# Packing three helices against CheD: a swap-by-swap walk through a minibinder interface

Target, the probable chemoreceptor glutamine deamidase CheD from Rhodobacterales (possibly one domain of it): MNSALTPVMRPGHTTPVIQGEHRVSADPDCVLSTLLGSCVTTCLHDPVAKIGGMNHFLVATGAAEESRNQRYGLYAMEVLINALLKLGGSKNRLQAKLFGGAMMSGKMARIGQANSEFALGFLRTEGINVISSSLGGSRARRVKFVPTTGQASLLFVEDMIETPKPLLPVDALRNDVTLF
Starting binder, a 65-residue minibinder: MTQEEYVEKLLRLMLNGNGVSEDEVIEVLKKYEELQDKMVSELLKIDPNDIEKYEEVIKKYKKLL

The structures and the binding outcomes below all came out of a computer model; nothing here was measured.

The site mixes greasy and charged ground. On the target, T14, P16, S33, T34, L35, R142 and K144 sit in strands, Y72, Y75, K107, M108 and I111 in helices, and I18, Q19, S38 and A60 in loops. The binder is three helices. Helix 1 meets the strand residues through L11, L13, M14 and L15, partly with backbone hydrogen bonds. Helix 2 runs from about E22 to L44 and crosses the middle of the site. Helix 3 puts I51, Y54 and I58 near the target's Y72, Y75 and G20, and K62 forms a salt bridge with the target's E21.

Each step swaps one or two binder residues in the best design so far, which I'll call the parent.

## The binder's two loops and the end of helix 2

Step 1 was P48->K, in the loop between helices 2 and 3. Quick pass: it seems to hurt predicted binding badly, so the parent stayed. P48 had packed on the target's R68. With lysine there, the model found no binding arrangement it trusted. A likely reason is that K48 sets a positive charge beside an arginine.

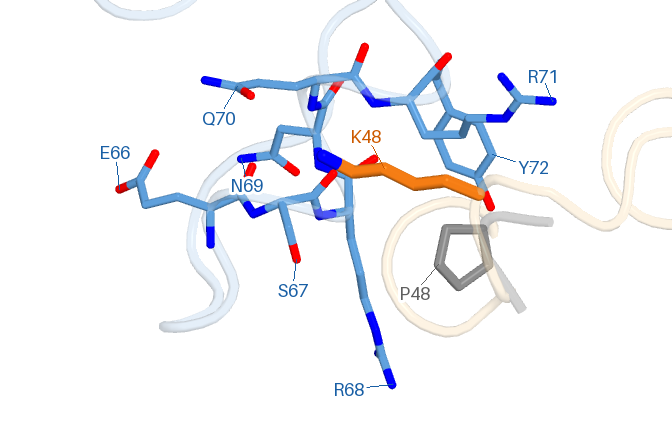
Close-up of P48->K, laid onto the earlier design's pose, with the old side chain gray, the new one orange and target residues including R68, R71 and Y72 blue. These views use one predicted model apiece and draw its polar contacts as dashes; the text follows the consensus of the predictions, so the two can differ.

Step 2 was N18->F, in the loop between helices 1 and 2. This variant is predicted to bind far more weakly than the parent, which was kept. N18 had no lasting contact with the target, and F18 left the model without a dependable pose. The contacts don't explain the size of the drop.

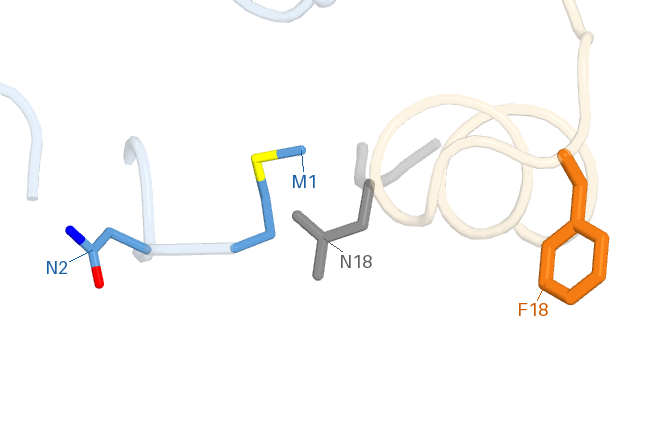
Close-up of N18->F, laid onto the earlier design's pose, with target residues M1 and N2.

Step 3 paired V20->I, in that same loop, with L44->W, near the end of helix 2. The binder's predicted hold on the target is much weaker, and the parent stood. V20 had only grazed the target's I161, while L44 packed on A60 and T61. No reliable pose came back. Tryptophan may simply be too bulky for L44's spot, though the pair doesn't show which swap did the harm.

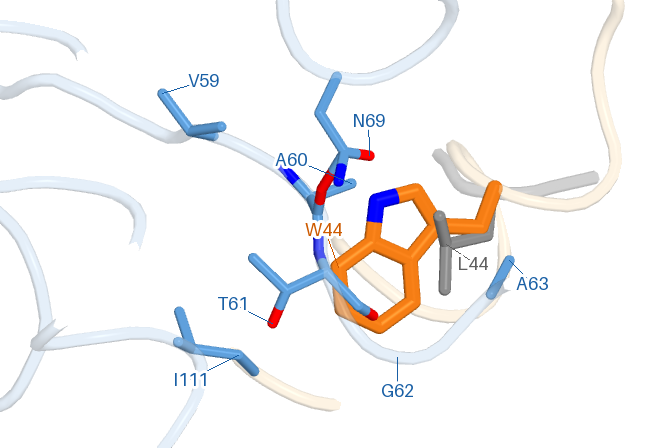
Close-up of L44->W, laid onto the earlier design's pose, with target residues including A60, T61 and I111.

## The C-terminal tail

Step 4 paired I26->K, in helix 2, with L65->F, at the very end of the chain. Carrying both, the binder is predicted to form a stronger interaction than the parent's, so K26 and F65 went forward. Position 26 had no steady target contact before or after. L65 had packed on I18 and Q19, and F65 kept only Q19. Nearby, L15 gained a backbone hydrogen bond to R142 but dropped its packing on P16. K26 may help by replacing a greasy side chain that the target wasn't covering, but the two swaps weren't separated.

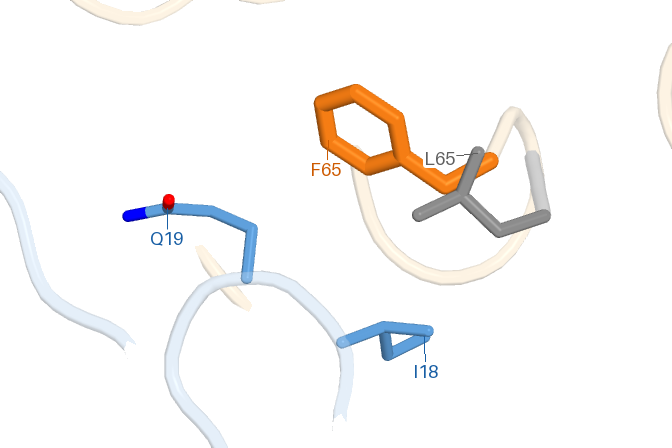
Close-up of L65->F, with target residues I18 and Q19.

Step 5 paired P48->M with F65->L. The target is expected to associate less readily with this variant than with the parent, so neither swap was kept. M48 actually reached more of the target, packing on R68, R71 and Y72, but L65 had no steady contact where F65 had held Q19. Losing that tail contact could outweigh the gain, though the pair can't prove it.

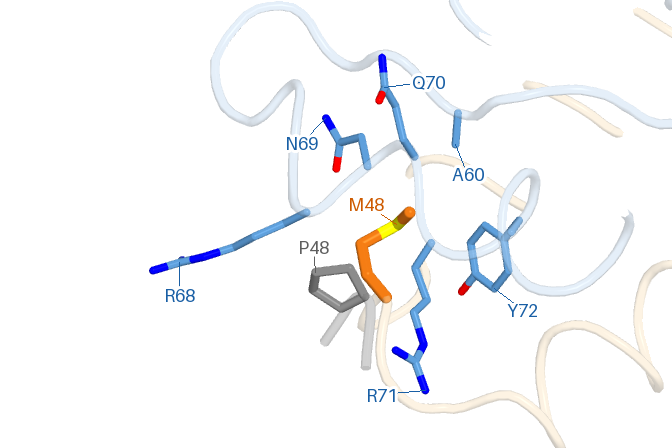
Close-up of P48->M, with target residues including R68, R71 and Y72.

## Helix 2 beside S38, and helix 3 beside Y75

Step 6 paired E33->R with Q36->L, both in helix 2. Quick pass: it seems to hurt predicted binding severely, and the parent stayed. E33 had hydrogen-bonded to the target's S38 and packed on M104, while Q36 lightly touched several residues, among them Q19, S38 and M108. The model couldn't place the new pair with confidence. R33 reverses a charge and L36 gives up a polar group, so either could be to blame.

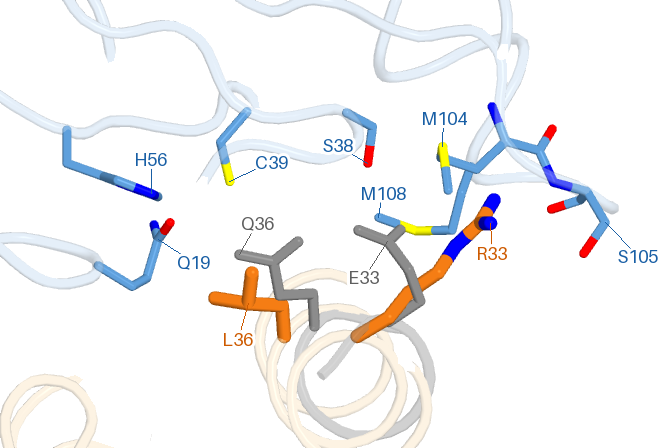
Close-up of E33->R and Q36->L, laid onto the earlier design's pose, with target residues including Q19, S38 and M104.

Step 7 paired I51->S, at the start of helix 3, with F65->A. This variant is predicted to bind much more weakly than the parent, which was retained. I51 had packed on the target's Y75 and F65 on Q19. Neither replacement could be placed reliably. Both swaps trim away hydrophobic bulk, which probably costs packing, but their shares are unknown.

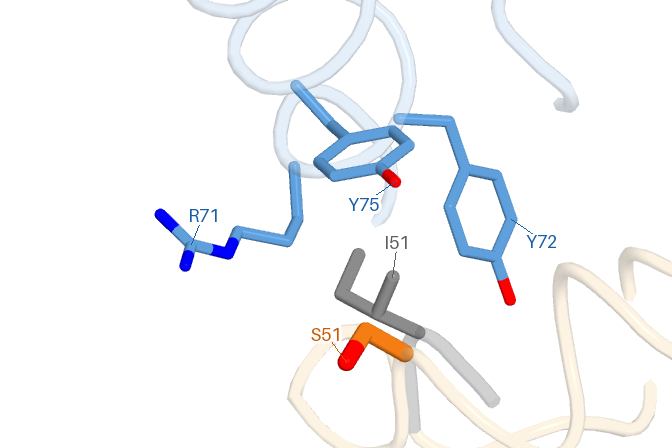
Close-up of I51->S, laid onto the earlier design's pose, with target residues R71, Y72 and Y75.

## Helix 1 along the target's strands

Step 8 was M14->F. The binder's predicted hold on the target is weaker, so methionine stayed. M14 had packed on I18 and L35, with a backbone hydrogen bond to S33. F14 kept all of that, added packing on P16, S33 and T34, and gained a backbone hydrogen bond to R142. L13 also picked up M160. On contacts alone this should look better, so they don't explain the result.

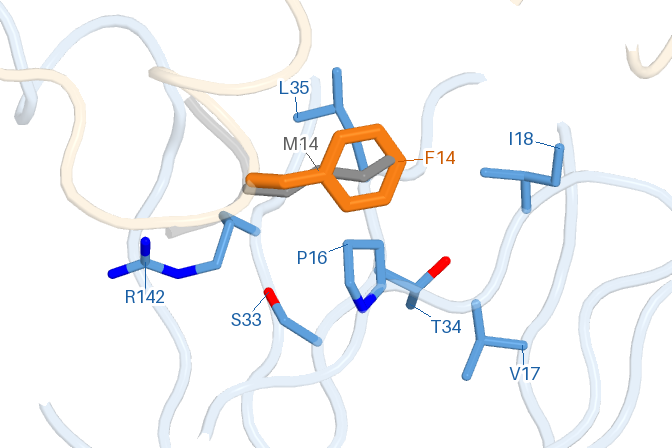
Close-up of M14->F, with target residues including P16, I18, S33 and L35.

## Along helix 2

Step 9 paired E22->Q with L29->M. Carrying both, the binder is predicted to form an interaction that about matches the parent's, and the swaps weren't adopted. Q22 only grazed I161, where E22 had packed. L29 had packed on A140 and V157; M29 held V157 and traded A140 for L35. I51 also gained R71. Leucine and methionine are both hydrophobic and similar in size, which may be why so little changed.

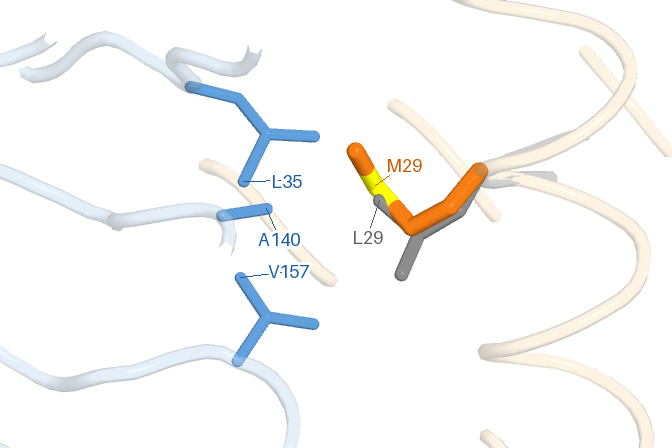
Close-up of L29->M, with target residues L35, A140 and V157.

Step 10 paired L29->F with L44->V. The target is expected to associate less readily with this variant than with the parent, which was kept. F29 held A140 but lost V157. V44 lost L44's packing on A60, though its backbone hydrogen-bonded to R68. Elsewhere, Q36 gained a hydrogen bond to Q19 and I58 reached Y72, while Y54 lost Y75. Weaker hydrophobic packing at both positions is a plausible cause, with no way to divide it.

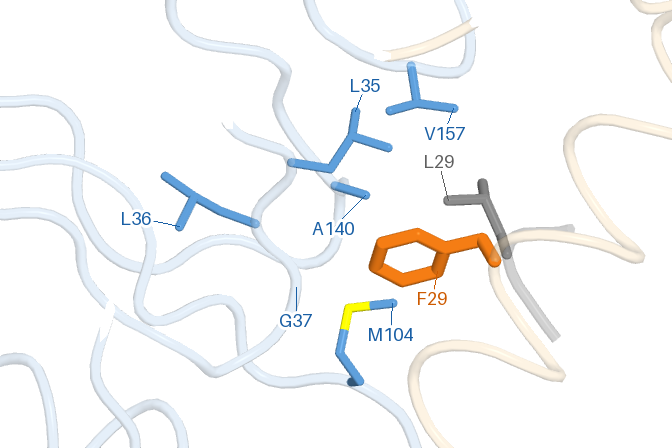
Close-up of L29->F, with target residues including L35, A140 and V157.

Step 11 paired Y32->M with M39->R. Quick pass: it seems roughly neutral for predicted binding, so the parent carried on. Y32's side chain had hydrogen-bonded to L35's backbone and to H56, as well as packing on L35; M32 kept only the packing. R39 added a hydrogen bond to Q19 and packed on Q19 and L58, where M39 had packed on Q19. F65 moved from Q19 to I18. The gains at 39 may have offset the losses at 32.

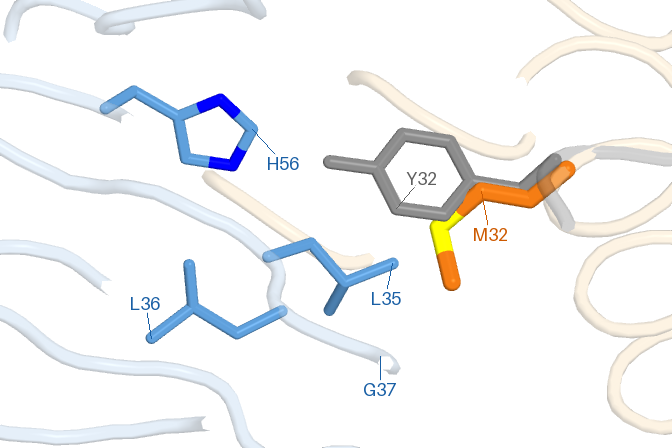
Close-up of Y32->M, with target residues L35, L36, G37 and H56.

Step 12 paired Y32->H with E33->P. This variant is predicted to bind far more weakly than the parent, which held its place. At stake were Y32's hydrogen bonds to L35 and H56, and E33's contacts with S38 and M104. The model gave no trustworthy pose. Proline tends to break helices, and this one landed mid-helix, so it is a reasonable suspect, though H32 can't be cleared.

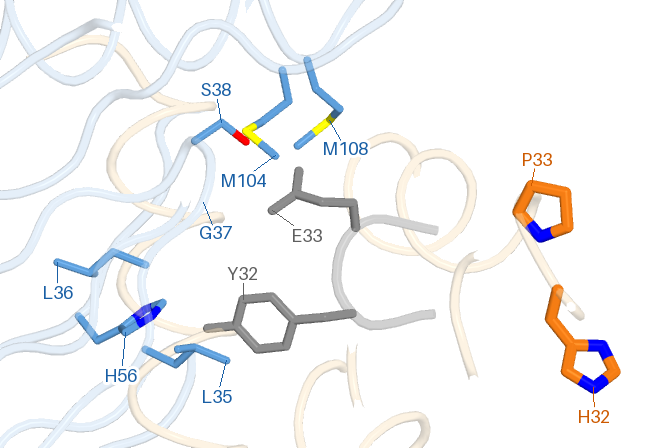
Close-up of Y32->H and E33->P, laid onto the earlier design's pose, with target residues including L35, S38, H56 and M104.

## Back to helix 1, then position 36

Step 13 was L15->W. The binder's predicted hold on the target is weaker, so L15 stayed. L15 had packed on T14, with backbone hydrogen bonds to R142 and K144. W15 kept all three and added packing on R10 and P11. The extra contact brought no predicted benefit, and the contacts don't say why.

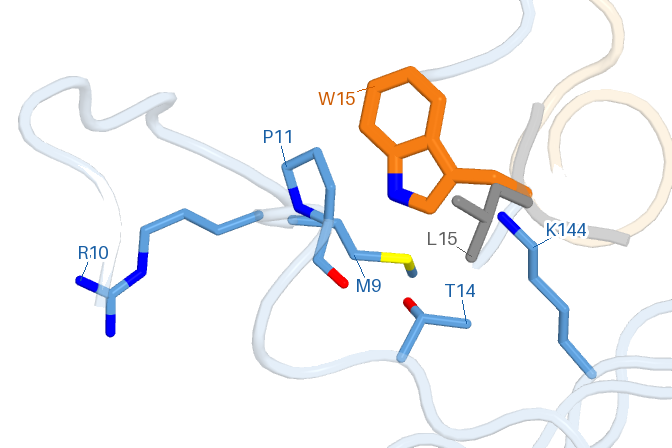
Close-up of L15->W, with target residues including R10, P11, T14 and K144.

Step 14 was Q36->R. Carrying it, the binder is predicted to form a far weaker interaction than the parent's, and glutamine was kept. Q36 had touched its surroundings only lightly, and R36 left no pose worth trusting. An added positive charge may be unwelcome here, with the target's K107 in the neighborhood.

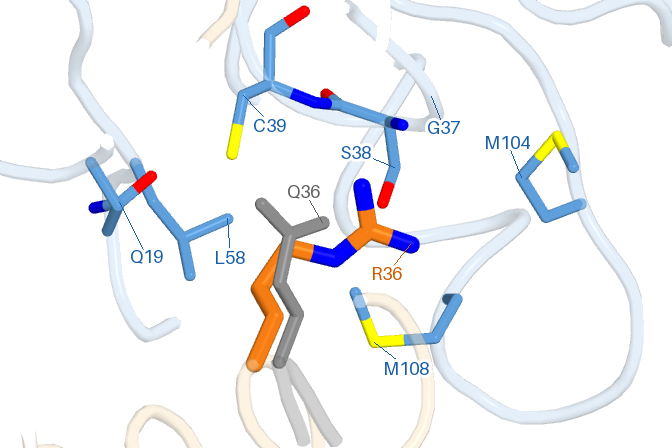
Close-up of Q36->R, laid onto the earlier design's pose, with target residues including Q19, S38, L58 and M108.

Step 15 paired M14->I with E22->K. The target is expected to associate more readily with this variant than with the parent, so I14 and K22 were carried forward. I14 gave up I18 but packed on P16, S33, T34 and L35, keeping the backbone hydrogen bond to S33. K22 lost I161 and just grazed E162. L13 gained M160, and Q36 gained a hydrogen bond to Q19. I14's broader hydrophobic packing may matter most, but the swaps weren't tested apart.

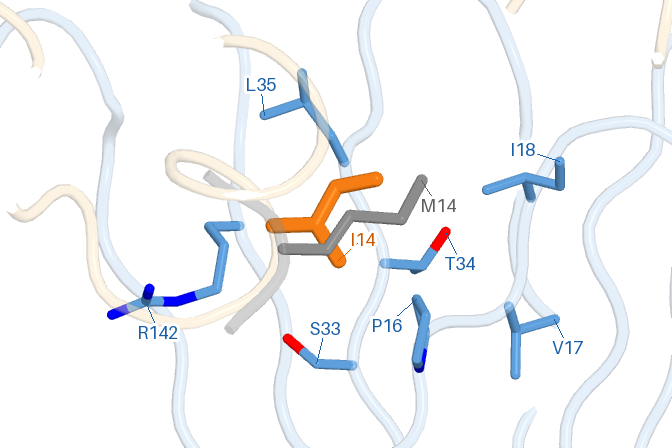
Close-up of M14->I, with target residues including P16, S33, T34 and L35.

Step 16 was Q36->E. Quick pass: it seems to help predicted binding, and E36 joined the parent. Q36's hydrogen bond to Q19 gave way to packing on G37 and S38, plus a side-chain hydrogen bond to S38's backbone. L10 gained L35, Y54 gained a hydrogen bond to A60's backbone, and I58 gained Q19; P48 and N49 lost R68 and R71. A negative charge probably suits this spot, the reverse of R36.

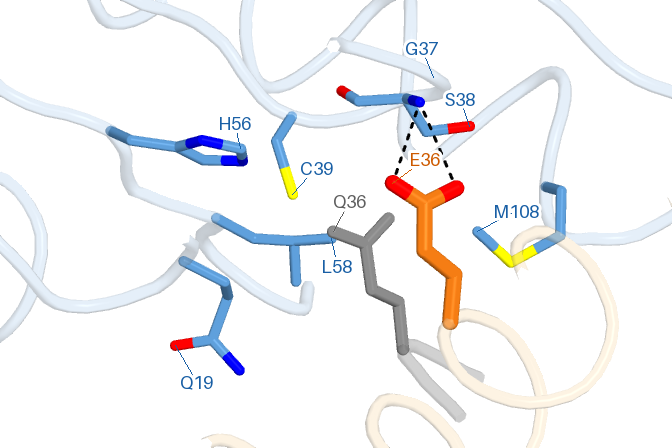
Close-up of Q36->E, with target residues including Q19, G37, S38 and M108.

## Helix 2 beside K107

Step 17 paired D37->E with M39->Q. This variant is predicted to bind much more weakly than the parent, which was kept. D37 had formed a salt bridge with the target's K107, and M39 had packed on Q19 and L58. The model could not settle on a pose. E37 keeps the charge but is longer, and Q39 is less greasy, so either change might have upset the fit.

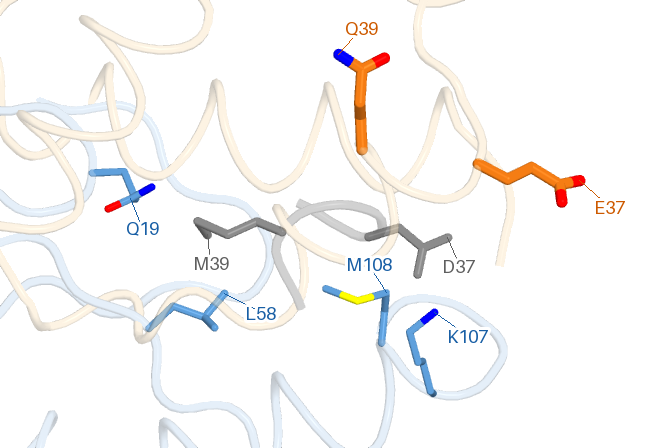
Close-up of D37->E and M39->Q, laid onto the earlier design's pose, with target residues Q19, L58, K107 and M108.

## The whole interface

The best design overall was the parent from step 16, with I26->K, L65->F, M14->I, E22->K and Q36->E. It is predicted to bind far better than the starting design.

Final binder: MTQEEYVEKLLRLILNGNGVSKDEVKEVLKKYEELEDKMVSELLKIDPNDIEKYEEVIKKYKKLF

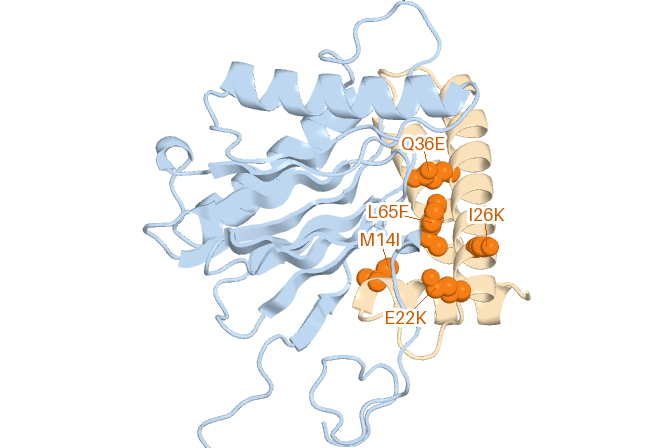
The whole final complex, with the target pale blue, the binder pale orange and the side chains that differ from the start shown as orange spheres.

## What this target wants from a binder

The predictions favor a hydrophobic helix 1 edge against P16, L35 and M160, with its backbone bonded to S33, R142 and K144. Isoleucine at 14 did well, though alongside E22->K; phenylalanine at 14 and tryptophan at 15 each lost ground alone, despite added contacts.

In helix 2, position 36 has the clearest lesson: glutamate helped and arginine hurt, each tested alone. Next to it, aspartate at 37 pairs with K107, and its one replacement failed in company with M39->Q. Keep glutamate at 33, since both pairs that replaced it failed. Medium-sized hydrophobics look right at 29 and 44, where the bulkier or smaller versions fared worse, always in pairs. Tyrosine at 32 hydrogen-bonds to L35's backbone, but methionine there was tolerated alongside M39->R.

Around the edges, keep lysine away from 48, near R68, and phenylalanine out of 18. I51 and F65 seem worth keeping as hydrophobic contacts, though their replacements were only tested in pairs. K62's salt bridge with E21 persists in the final model but was never tested by a swap. Above all, don't count contacts and stop there: several swaps here touched more of the target and were still predicted to bind less well.